Scientist: The target is an ArsR family transcriptional regulator from Pseudomonadota: MKNIENLYKSASKAETKLKSLANSNRLMLLCLLQDAPKDVSSLVTASGLSQSVVSQHLAKLKEADVVTADKEGKSIIYKITDPVTLSILSSLYLAYCYPN

The starting binder is an antibody Fv, each chain numbered sequentially: VH: EVKLEESGGGLVQPGGSMKLSCVASGFTSKIFNMNWVRQSPEKGLDWVAEILTFALITVTHYAESVKGRFTISRDDSKNSVYLQMNNLRPEDTGIYYCTPRKYYLEYWGQGTLVTVSA VL: DVVMTQTPLSLPVSLGDQASISCRSSQSLLNKNGDTILHWFLQKPGQSPKLLIYKLSNRESGVPERFSGSGSGTDFTLKISRVEAEDLGVYFCSQAVQLPFTFGGGTKLEIK

Folding the sequences together gives this model.
């Protein structure tokens, strides 16, 4: 049954994606990034987290293909490029934050 | 500094239509839930509609009294929000405020007057 | 819909007096995080409403310390410790815990 084997492979990839999002600091950084692409210093200011904590979480998100990092001038700009992550964020926002 | 400029109000007969505009400056309107709230002597402050964009979704909500008659929309390239009002009734008369909300209806424009009268 | 009821409708005061405005909701204003989503707005003569107090007791930036919000359950109060001329106008409470967002009928703070 090749369909069952493909389902298990897809489930494993989904598990890896969900684990990359399963952290409150990473979810907060993603919410900040969905507003606009930002560099590390902007995320530090907006989140109140230390630069080392922000950098560690961004590295995990980049490794999981959730965000990309592009050099613009002397800054490295992060943005969310994963549509699956954006869909999950939308659902979580409506469930936990909206309207208040 | 946040600035909001509403326009498009005026006098209209019952059953008529009108489109209100709100142009924002000093912030990027797409990161706000954009609202219309109206004010009249008879009803006081009366929330009309909200449009929000978050990640991949755009969601609209309306007060029951305006559902099916009013449509809120946004054009993020123009930093603008609109309210299309159809089949207007005298009870729709009031000052219409554009009220961007990140959390708490933090900002209010100066308002545009809509009068629905025969 | 959550009904917001303000009292009094008109509050005449002398400058320097303490003023107290009551707001009641028809149901709890607690959100999913346990915050009370009750806000206060001031509309000065000829102006649009402006946010004064958010989430029960938090002053918006630039709001003087003489303004304080409090309450519990469904009963809420805005207090002004010493009324100044710039405080005159209409005060509205509102809830934003659920749609539709709703407002109290207003309290006009005016000079005796």
């Amino acid at each position: 049954m090749k369909n069952i084997e493909n389902l298990y492979k897809s489930a494993s990839k989904a598990e890896t994606k969900l684990k990359s999002l399963a952290n409150s600091n990473r979810l907060m950084l993603l919410c900040l990034l969905q507003d606009a692409p930002k560099d590390v210093s902007s995320l530090v200011t907006a989140s109140g987290l230390s630069q080392s904590v922000v950098s560690q979480h961004l590295a995990k998100l980049k490794e999981a293909d959730v965000v990309t990092a592009d050099k613009e001038g002397k800054s490295i700009i992060y943005k969310i490029t994963d549509p699956v992550t954006l869909s999950i964020l939308s659902s979580l926002y409506l469930a936990y934050c909206y309207p208040n | 500094e946040v600035k909001l400029e509403e326009s498009g109000g005026g006098l209209v007969q019952p059953g008529g239509s009108m489109k209100l505009s709100c142009v924002a400056s000093g912030f990027t309107s797409k990161i706000f839930n954009m609202n219309w709230v109206r004010q009249s002597p008879e009803k006081g402050l009366d929330w009309v509609a909200e449009i929000l964009t978050f990640a991949l979704i755009t969601v609209t909500h309306y007060a029951e009294s305006v559902k099916g008659r009013f449509t809120i929309s946004r054009d993020d390239s123009k930093n603008s929000v609109y309210l299309q009002m159809n089949n207007l009734r005298p009870e729709d008369t009031g000052i219409y405020y554009c009220t961007p909300r990140k959390y708490y209806l933090e900002y209010w424009g100066q308002g545009t007057l809509v009068t629905v009268s025969a | 819909d959550v009904v917001m009821t303000q009292t009094p409708l008109s509050l005449p005061v002398s400058l320097g007096d303490q003023a107290s405005i009551s707001c009641r909701s028809s149901q709890s204003l607690l959100n999913k995080n346990g915050d009370t989503i009750l806000h206060w707005f001031l509309q000065k003569p000829g102006q649009s409403p402006k946010l004064l107090i958010y989430k029960l007791s938090n002053r918006e930036s630039g709001v003087p310390e003489r303004f304080s919000g409090s309450g519990s359950g469904t009963d809420f109060t805005l207090k002004i410790s010493r009324v100044e001329a710039e405080d005159l106008g209409v005060y509205f409470c509102s809830q934003a815990v659920q749609l539709p967002f709703t407002f109290g009928g207003g309290t006009k703070l005016e000079i005796k």

Where do they meet?

Colleague: Heavy-chain CDR-H2 lies against the target's helical Q34, L86, L89, S90, Y93 and L94, while CDR-H1 and CDR-H3 reach D35. Both chains hold the target's tail, Y98, P99 and N100. All structures and binding effects here are computed, and none is measured.

Scientist: If we make light-chain N31D, do we lose affinity?

Colleague: Yes, predicted affinity falls. N31 touches the target's N100 and hydrogen-bonds to its backbone, whereas the variant has no reliable placement. Aspartate lacks the amide's hydrogen-bond donor and may be repelled by the target's C-terminal carboxylate.

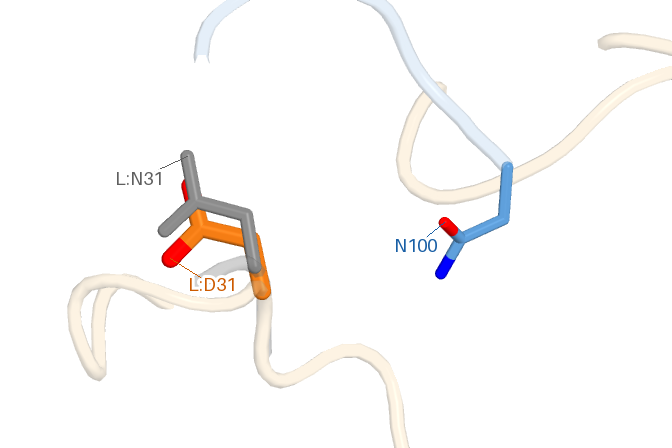
Light-chain N31D beside target N100, with the old side chain gray, the new one orange and the target blue. Only one of the repeated predictions is pictured each time, with dashes for its possible hydrogen bonds; some don't hold up in repeat predictions, and the text doesn't count them.

Scientist: Say we introduce heavy-chain I31Y, F54Y and R101K. Gain, loss, or no real change?

Colleague: A large predicted loss. Originally I31 touches target D35, F54 nestles among Q34, L89, S90 and Y93, and R101 bonds to P99's backbone. The variant's position is uncertain, and the blame can't be divided.

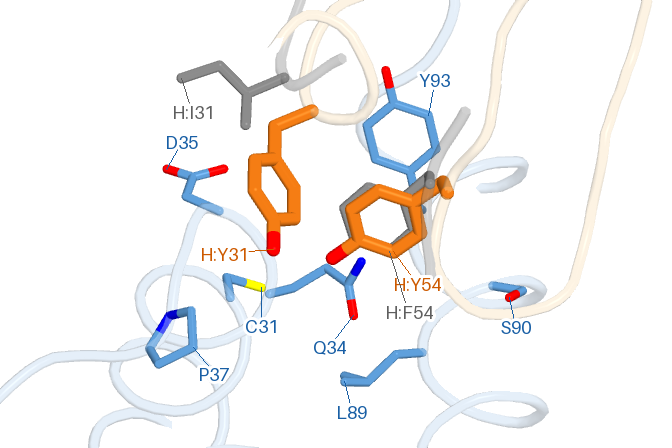
Heavy-chain F54Y and I31Y near target Q34, D35 and Y93.

Scientist: Estimate whether light-chain L99G improves, impairs or maintains binding.

Colleague: It likely impairs it severely. Leucine rests against target Y98, and with glycine no dependable complex emerges. Removing the side chain probably leaves that ring unsupported and loosens CDR-L3.

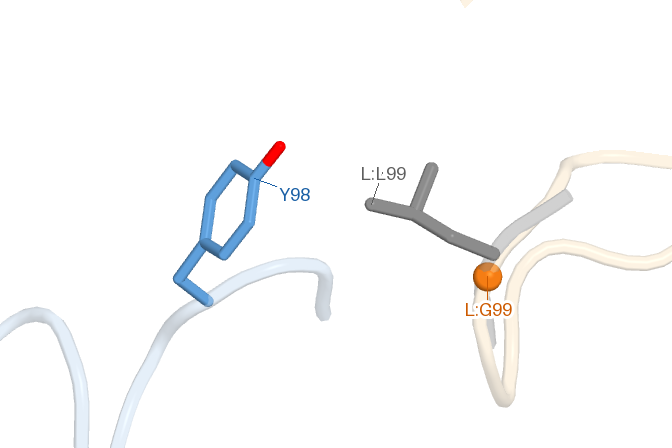
Light-chain L99G laid onto the working design's pose, beside target Y98.

Scientist: Does heavy-chain I57T cost us affinity?

Colleague: No, predicted affinity holds. This CDR-H2 isoleucine leans on target S90 and L94, while threonine hydrogen-bonds to S90. The polar bond seems to offset the lost hydrophobic contact. We keep I57.

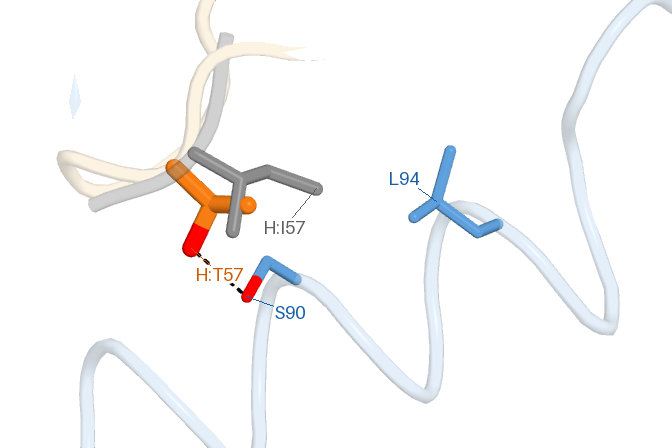
Heavy-chain I57T beside target S90 and L94.

Scientist: Suppose we combine heavy-chain N33W, F54N and K102R. Gain, loss, or little change?

Colleague: A steep loss, as modelled. N33 only grazes target Y93 and Y98, F54 lies against the helices, and K102 forms a salt bridge with D35. The variant docks unconvincingly. Crowding at 33 or losing the ring at 54 could be responsible, but neither is isolated.

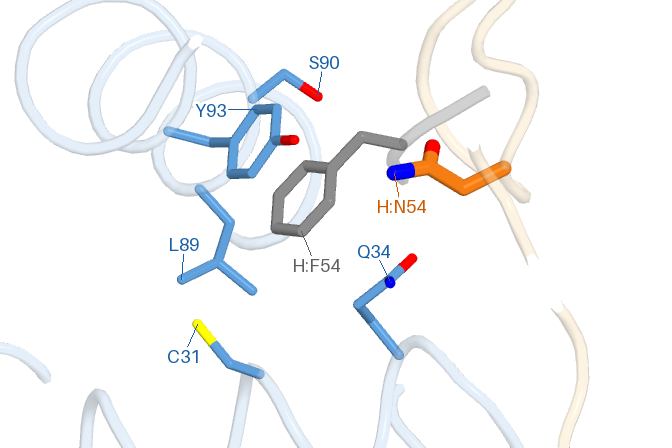
Heavy-chain F54N laid onto the working design's pose, near target Q34, L89 and Y93.

Scientist: Would heavy-chain I31L improve, impair or maintain binding?

Colleague: It likely maintains it. Leucine touches target D35 as the similarly sized isoleucine does. Heavy-chain K102's salt bridge to D35 disappears, apparently at little cost. The working design is unchanged.

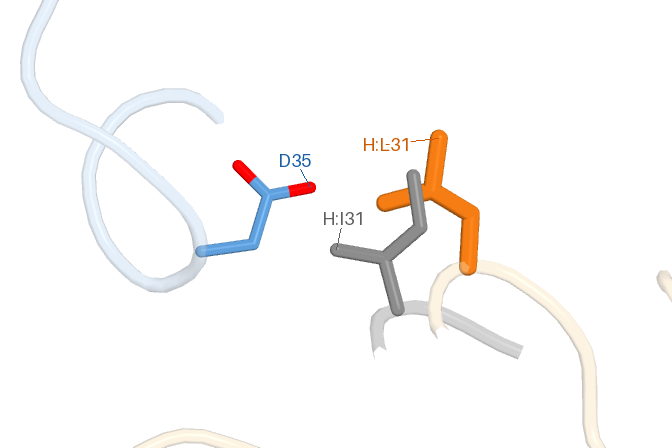
Heavy-chain I31L beside target D35.

Scientist: If we pair heavy-chain F54I with light-chain L99D, does affinity drop?

Colleague: Yes, sharply in the prediction, and the binding arrangement becomes unclear. Isoleucine lacks F54's flat face for target Y93, and aspartate puts a charge where leucine covers target Y98. Either could hurt.

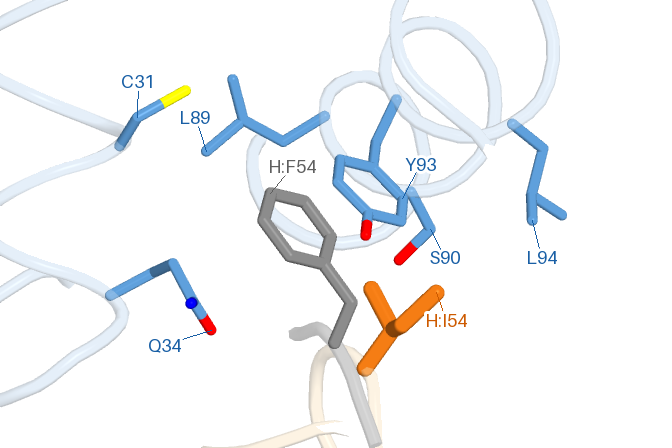
Heavy-chain F54I laid onto the working design's pose, near target Q34, L89 and Y93.

Scientist: Say we engineer in light-chain A96T and L99Y. Gain, loss, or no real change?

Colleague: A predicted gain. T96 retains alanine's backbone bond to target N100, and Y99 reaches P99 as well as Y98. Heavy-chain E50 lets go of Y98, and F54 loses its backbone bond to S90. Aromatic rings sit well against proline, which may help, though the substitutions aren't separated. Both enter the working design.

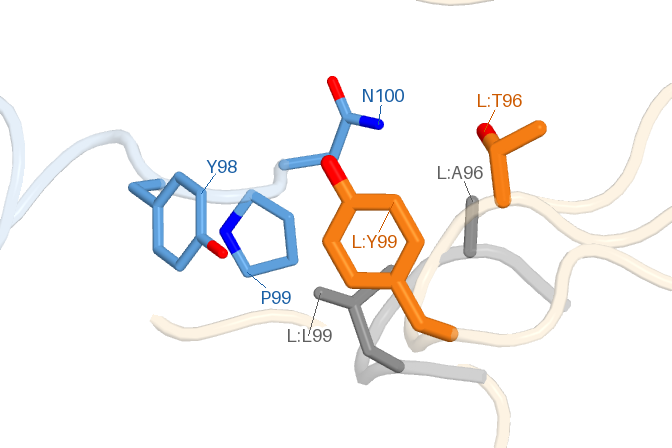
Light-chain L99Y and A96T beside target Y98, P99 and N100.

Scientist: What's your estimate for heavy-chain S29D, F54W and I57L: improved, impaired or maintained?

Colleague: Binding is likely maintained. Unlike the unengaged serine, D29 forms a salt bridge with target K38, though close to negative D35. W54 adds C31 to phenylalanine's contacts, and L57 keeps S90 and L94. Heavy-chain A55 and R101 lose hydrogen bonds to Q34 and N100, so the effects may cancel. None is carried forward from this variant.

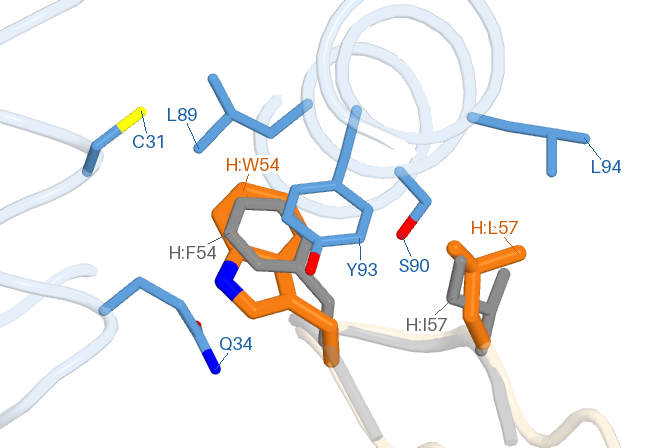
Heavy-chain F54W and I57L near target C31, S90, Y93 and L94.

Scientist: If we make heavy-chain Y103F, do we lose affinity?

Colleague: No, we're predicted to gain it. Either residue bonds to target N100 through its backbone, and light-chain T96 now gains a hydrogen bond to N100. Dropping the hydroxyl may let CDR-H3 and its neighbours settle around the tail. F103 joins the working design.

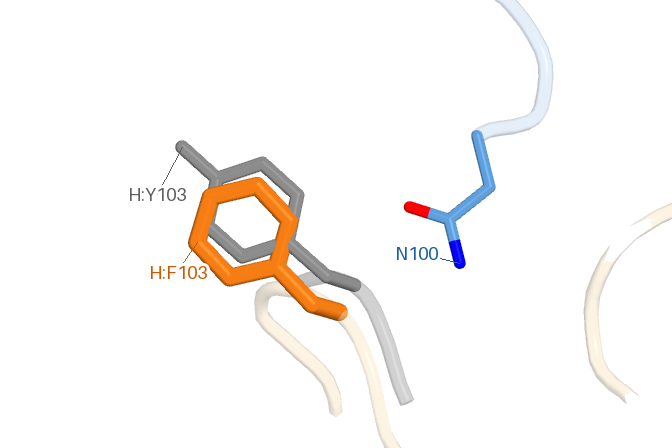
Heavy-chain Y103F beside target N100.

Scientist: Take heavy-chain K30Y and F54M with light-chain N31D. Gain, loss, or neither?

Colleague: A large computed loss, with no trustworthy docking. Beforehand, K30 just brushes target D35, F54 sits against the helices and N31 holds N100. N31D is unfavorable alone in the starting design, so it may contribute here.

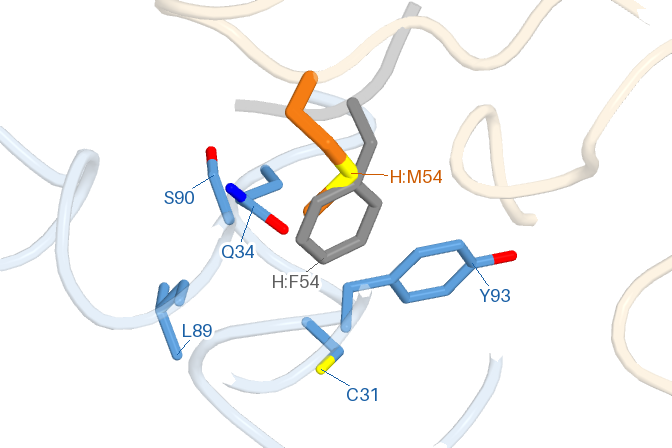
Heavy-chain F54M near target Q34, L89 and Y93.

Scientist: Estimate whether heavy-chain K30H, F32R and F54W improve, impair or maintain binding.

Colleague: They likely improve it. H30 turns a glancing contact with target D35 into a backbone-to-backbone hydrogen bond. R32, replacing a phenylalanine without steady contact, forms a salt bridge with D35 and lies against Y93. W54 trades S90 for C31 and hydrogen-bonds to D35, which phenylalanine's ring cannot do. Surrounding that carboxylate with donors plausibly helps, but the credit belongs to the set, and we keep all three.

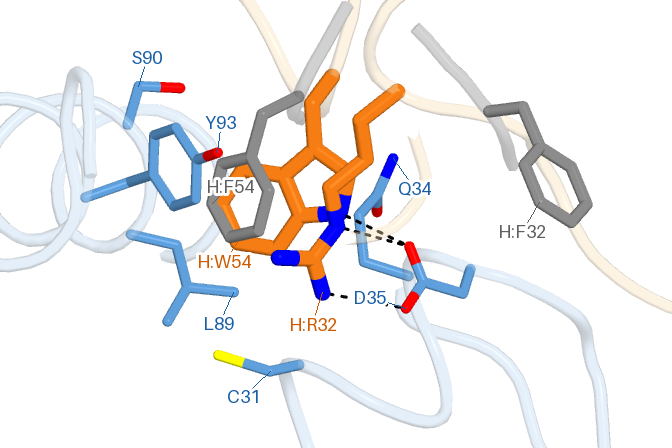
Heavy-chain F54W and F32R near target C31, D35 and Y93.

Scientist: Do we lose affinity with heavy-chain S29D alone?

Colleague: No, predicted affinity rises. Serine now touches target D35, and aspartate keeps that contact while adding a salt bridge to K38. Heavy-chain R32, absent from the earlier S29D variant, may soften the repulsion from D35. D29 goes into the working design.

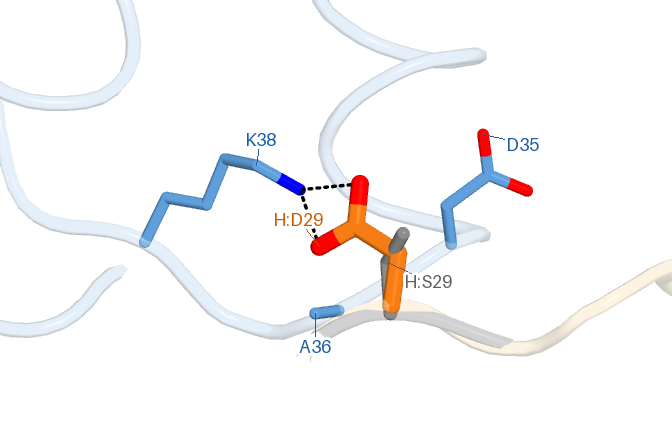
Heavy-chain S29D beside target D35, A36 and K38.

Scientist: Say we put in heavy-chain A55S. Gain, loss, or no real change?

Colleague: A large predicted loss. Serine keeps alanine's contact with target Q34 and adds hydrogen bonds to S90 and L86's backbone, so the contacts don't explain it. Perhaps burying the hydroxyl costs more than those bonds repay.

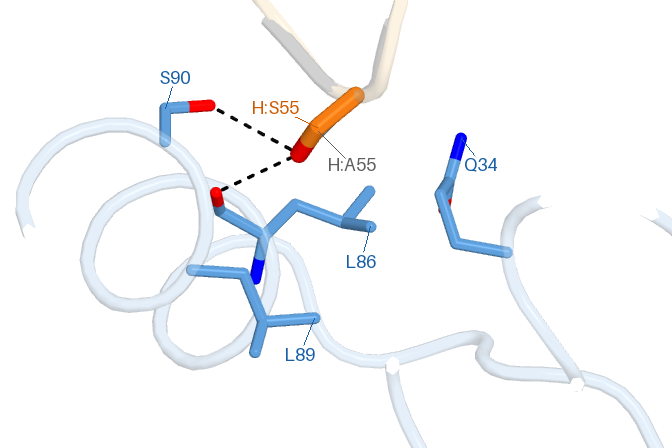
Heavy-chain A55S among target Q34, L86, L89 and S90.

Scientist: Would heavy-chain D29Y, R32A and V59Y improve, impair or maintain binding?

Colleague: They likely impair it greatly, and the variant can't be placed with confidence. The first two remove the charges pairing with target K38 and D35, while the third adds bulk where valine skims Y98. The lost salt bridges are plausible causes, though not isolated.

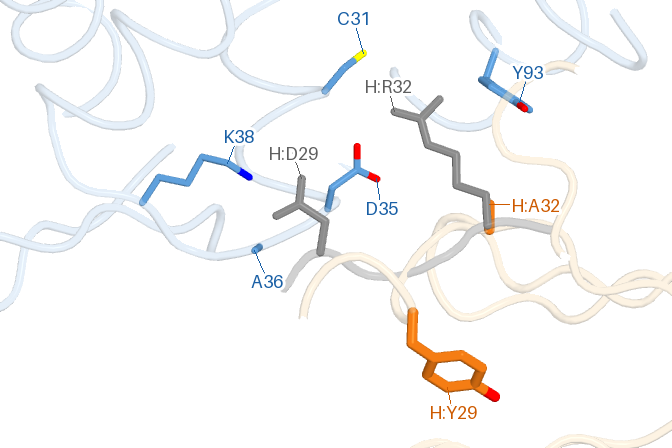
Heavy-chain D29Y and R32A laid onto the working design's pose, near target D35, K38 and Y93.

Scientist: If we make heavy-chain D29Y, L56S and R101G, does affinity fall?

Colleague: Yes, predicted affinity falls steeply, and the complex is poorly defined. The variant gives up D29's charge near target K38, L56's hydrophobic bulk against L86 and S87, and R101's side chain near N100. Any of these might matter.

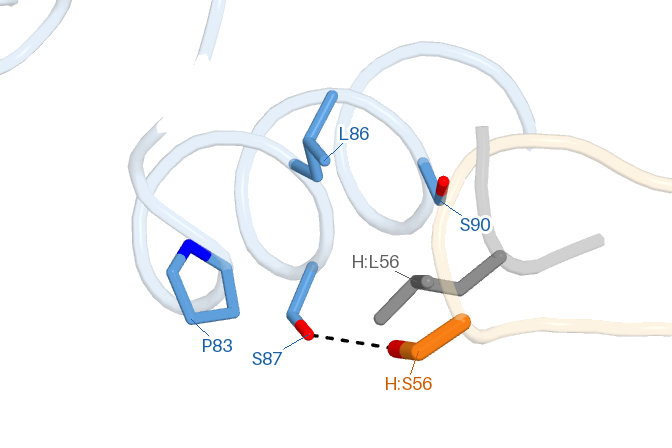
Heavy-chain L56S near target L86, S87 and S90.

Scientist: Which design is best overall?

Colleague: The one with heavy-chain S29D, K30H, F32R, F54W and Y103F, and light-chain A96T and L99Y. It is predicted to bind far better than the start, with a confidently modelled interface: VH: EVKLEESGGGLVQPGGSMKLSCVASGFTDHIRNMNWVRQSPEKGLDWVAEILTWALITVTHYAESVKGRFTISRDDSKNSVYLQMNNLRPEDTGIYYCTPRKFYLEYWGQGTLVTVSA VL: DVVMTQTPLSLPVSLGDQASISCRSSQSLLNKNGDTILHWFLQKPGQSPKLLIYKLSNRESGVPERFSGSGSGTDFTLKISRVEAEDLGVYFCSQTVQYPFTFGGGTKLEIK

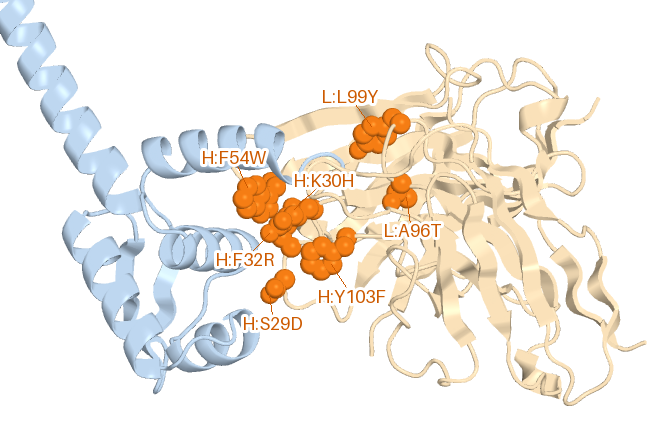
The final complex, target pale blue and binder pale orange, with side chains that differ from the start as orange spheres.

Scientist: So what does this target want from a binder?

Colleague: Around target D35 and K38, the predictions favor complementary charges: aspartate at heavy-chain 29 and arginine at 32, alongside H30's backbone bond. Against the helices, they favor an aromatic at heavy-chain 54, alanine at 55 and leucine at 56, with some latitude at 57.

At the tail, they favor a bulky light-chain 99, here tyrosine, over target Y98 and P99, with heavy-chain H61 also holding Y98. Target N100 takes hydrogen bonds from light-chain N31 and T96 and heavy-chain R101, and phenylalanine is preferred to tyrosine at heavy-chain 103.

They argue against aspartate at light-chain 31, glycine at light-chain 99 and serine at heavy-chain 55. Non-aromatic replacements at heavy-chain 54 and removal of the CDR-H1 charges also look risky, though those appear only in combinations.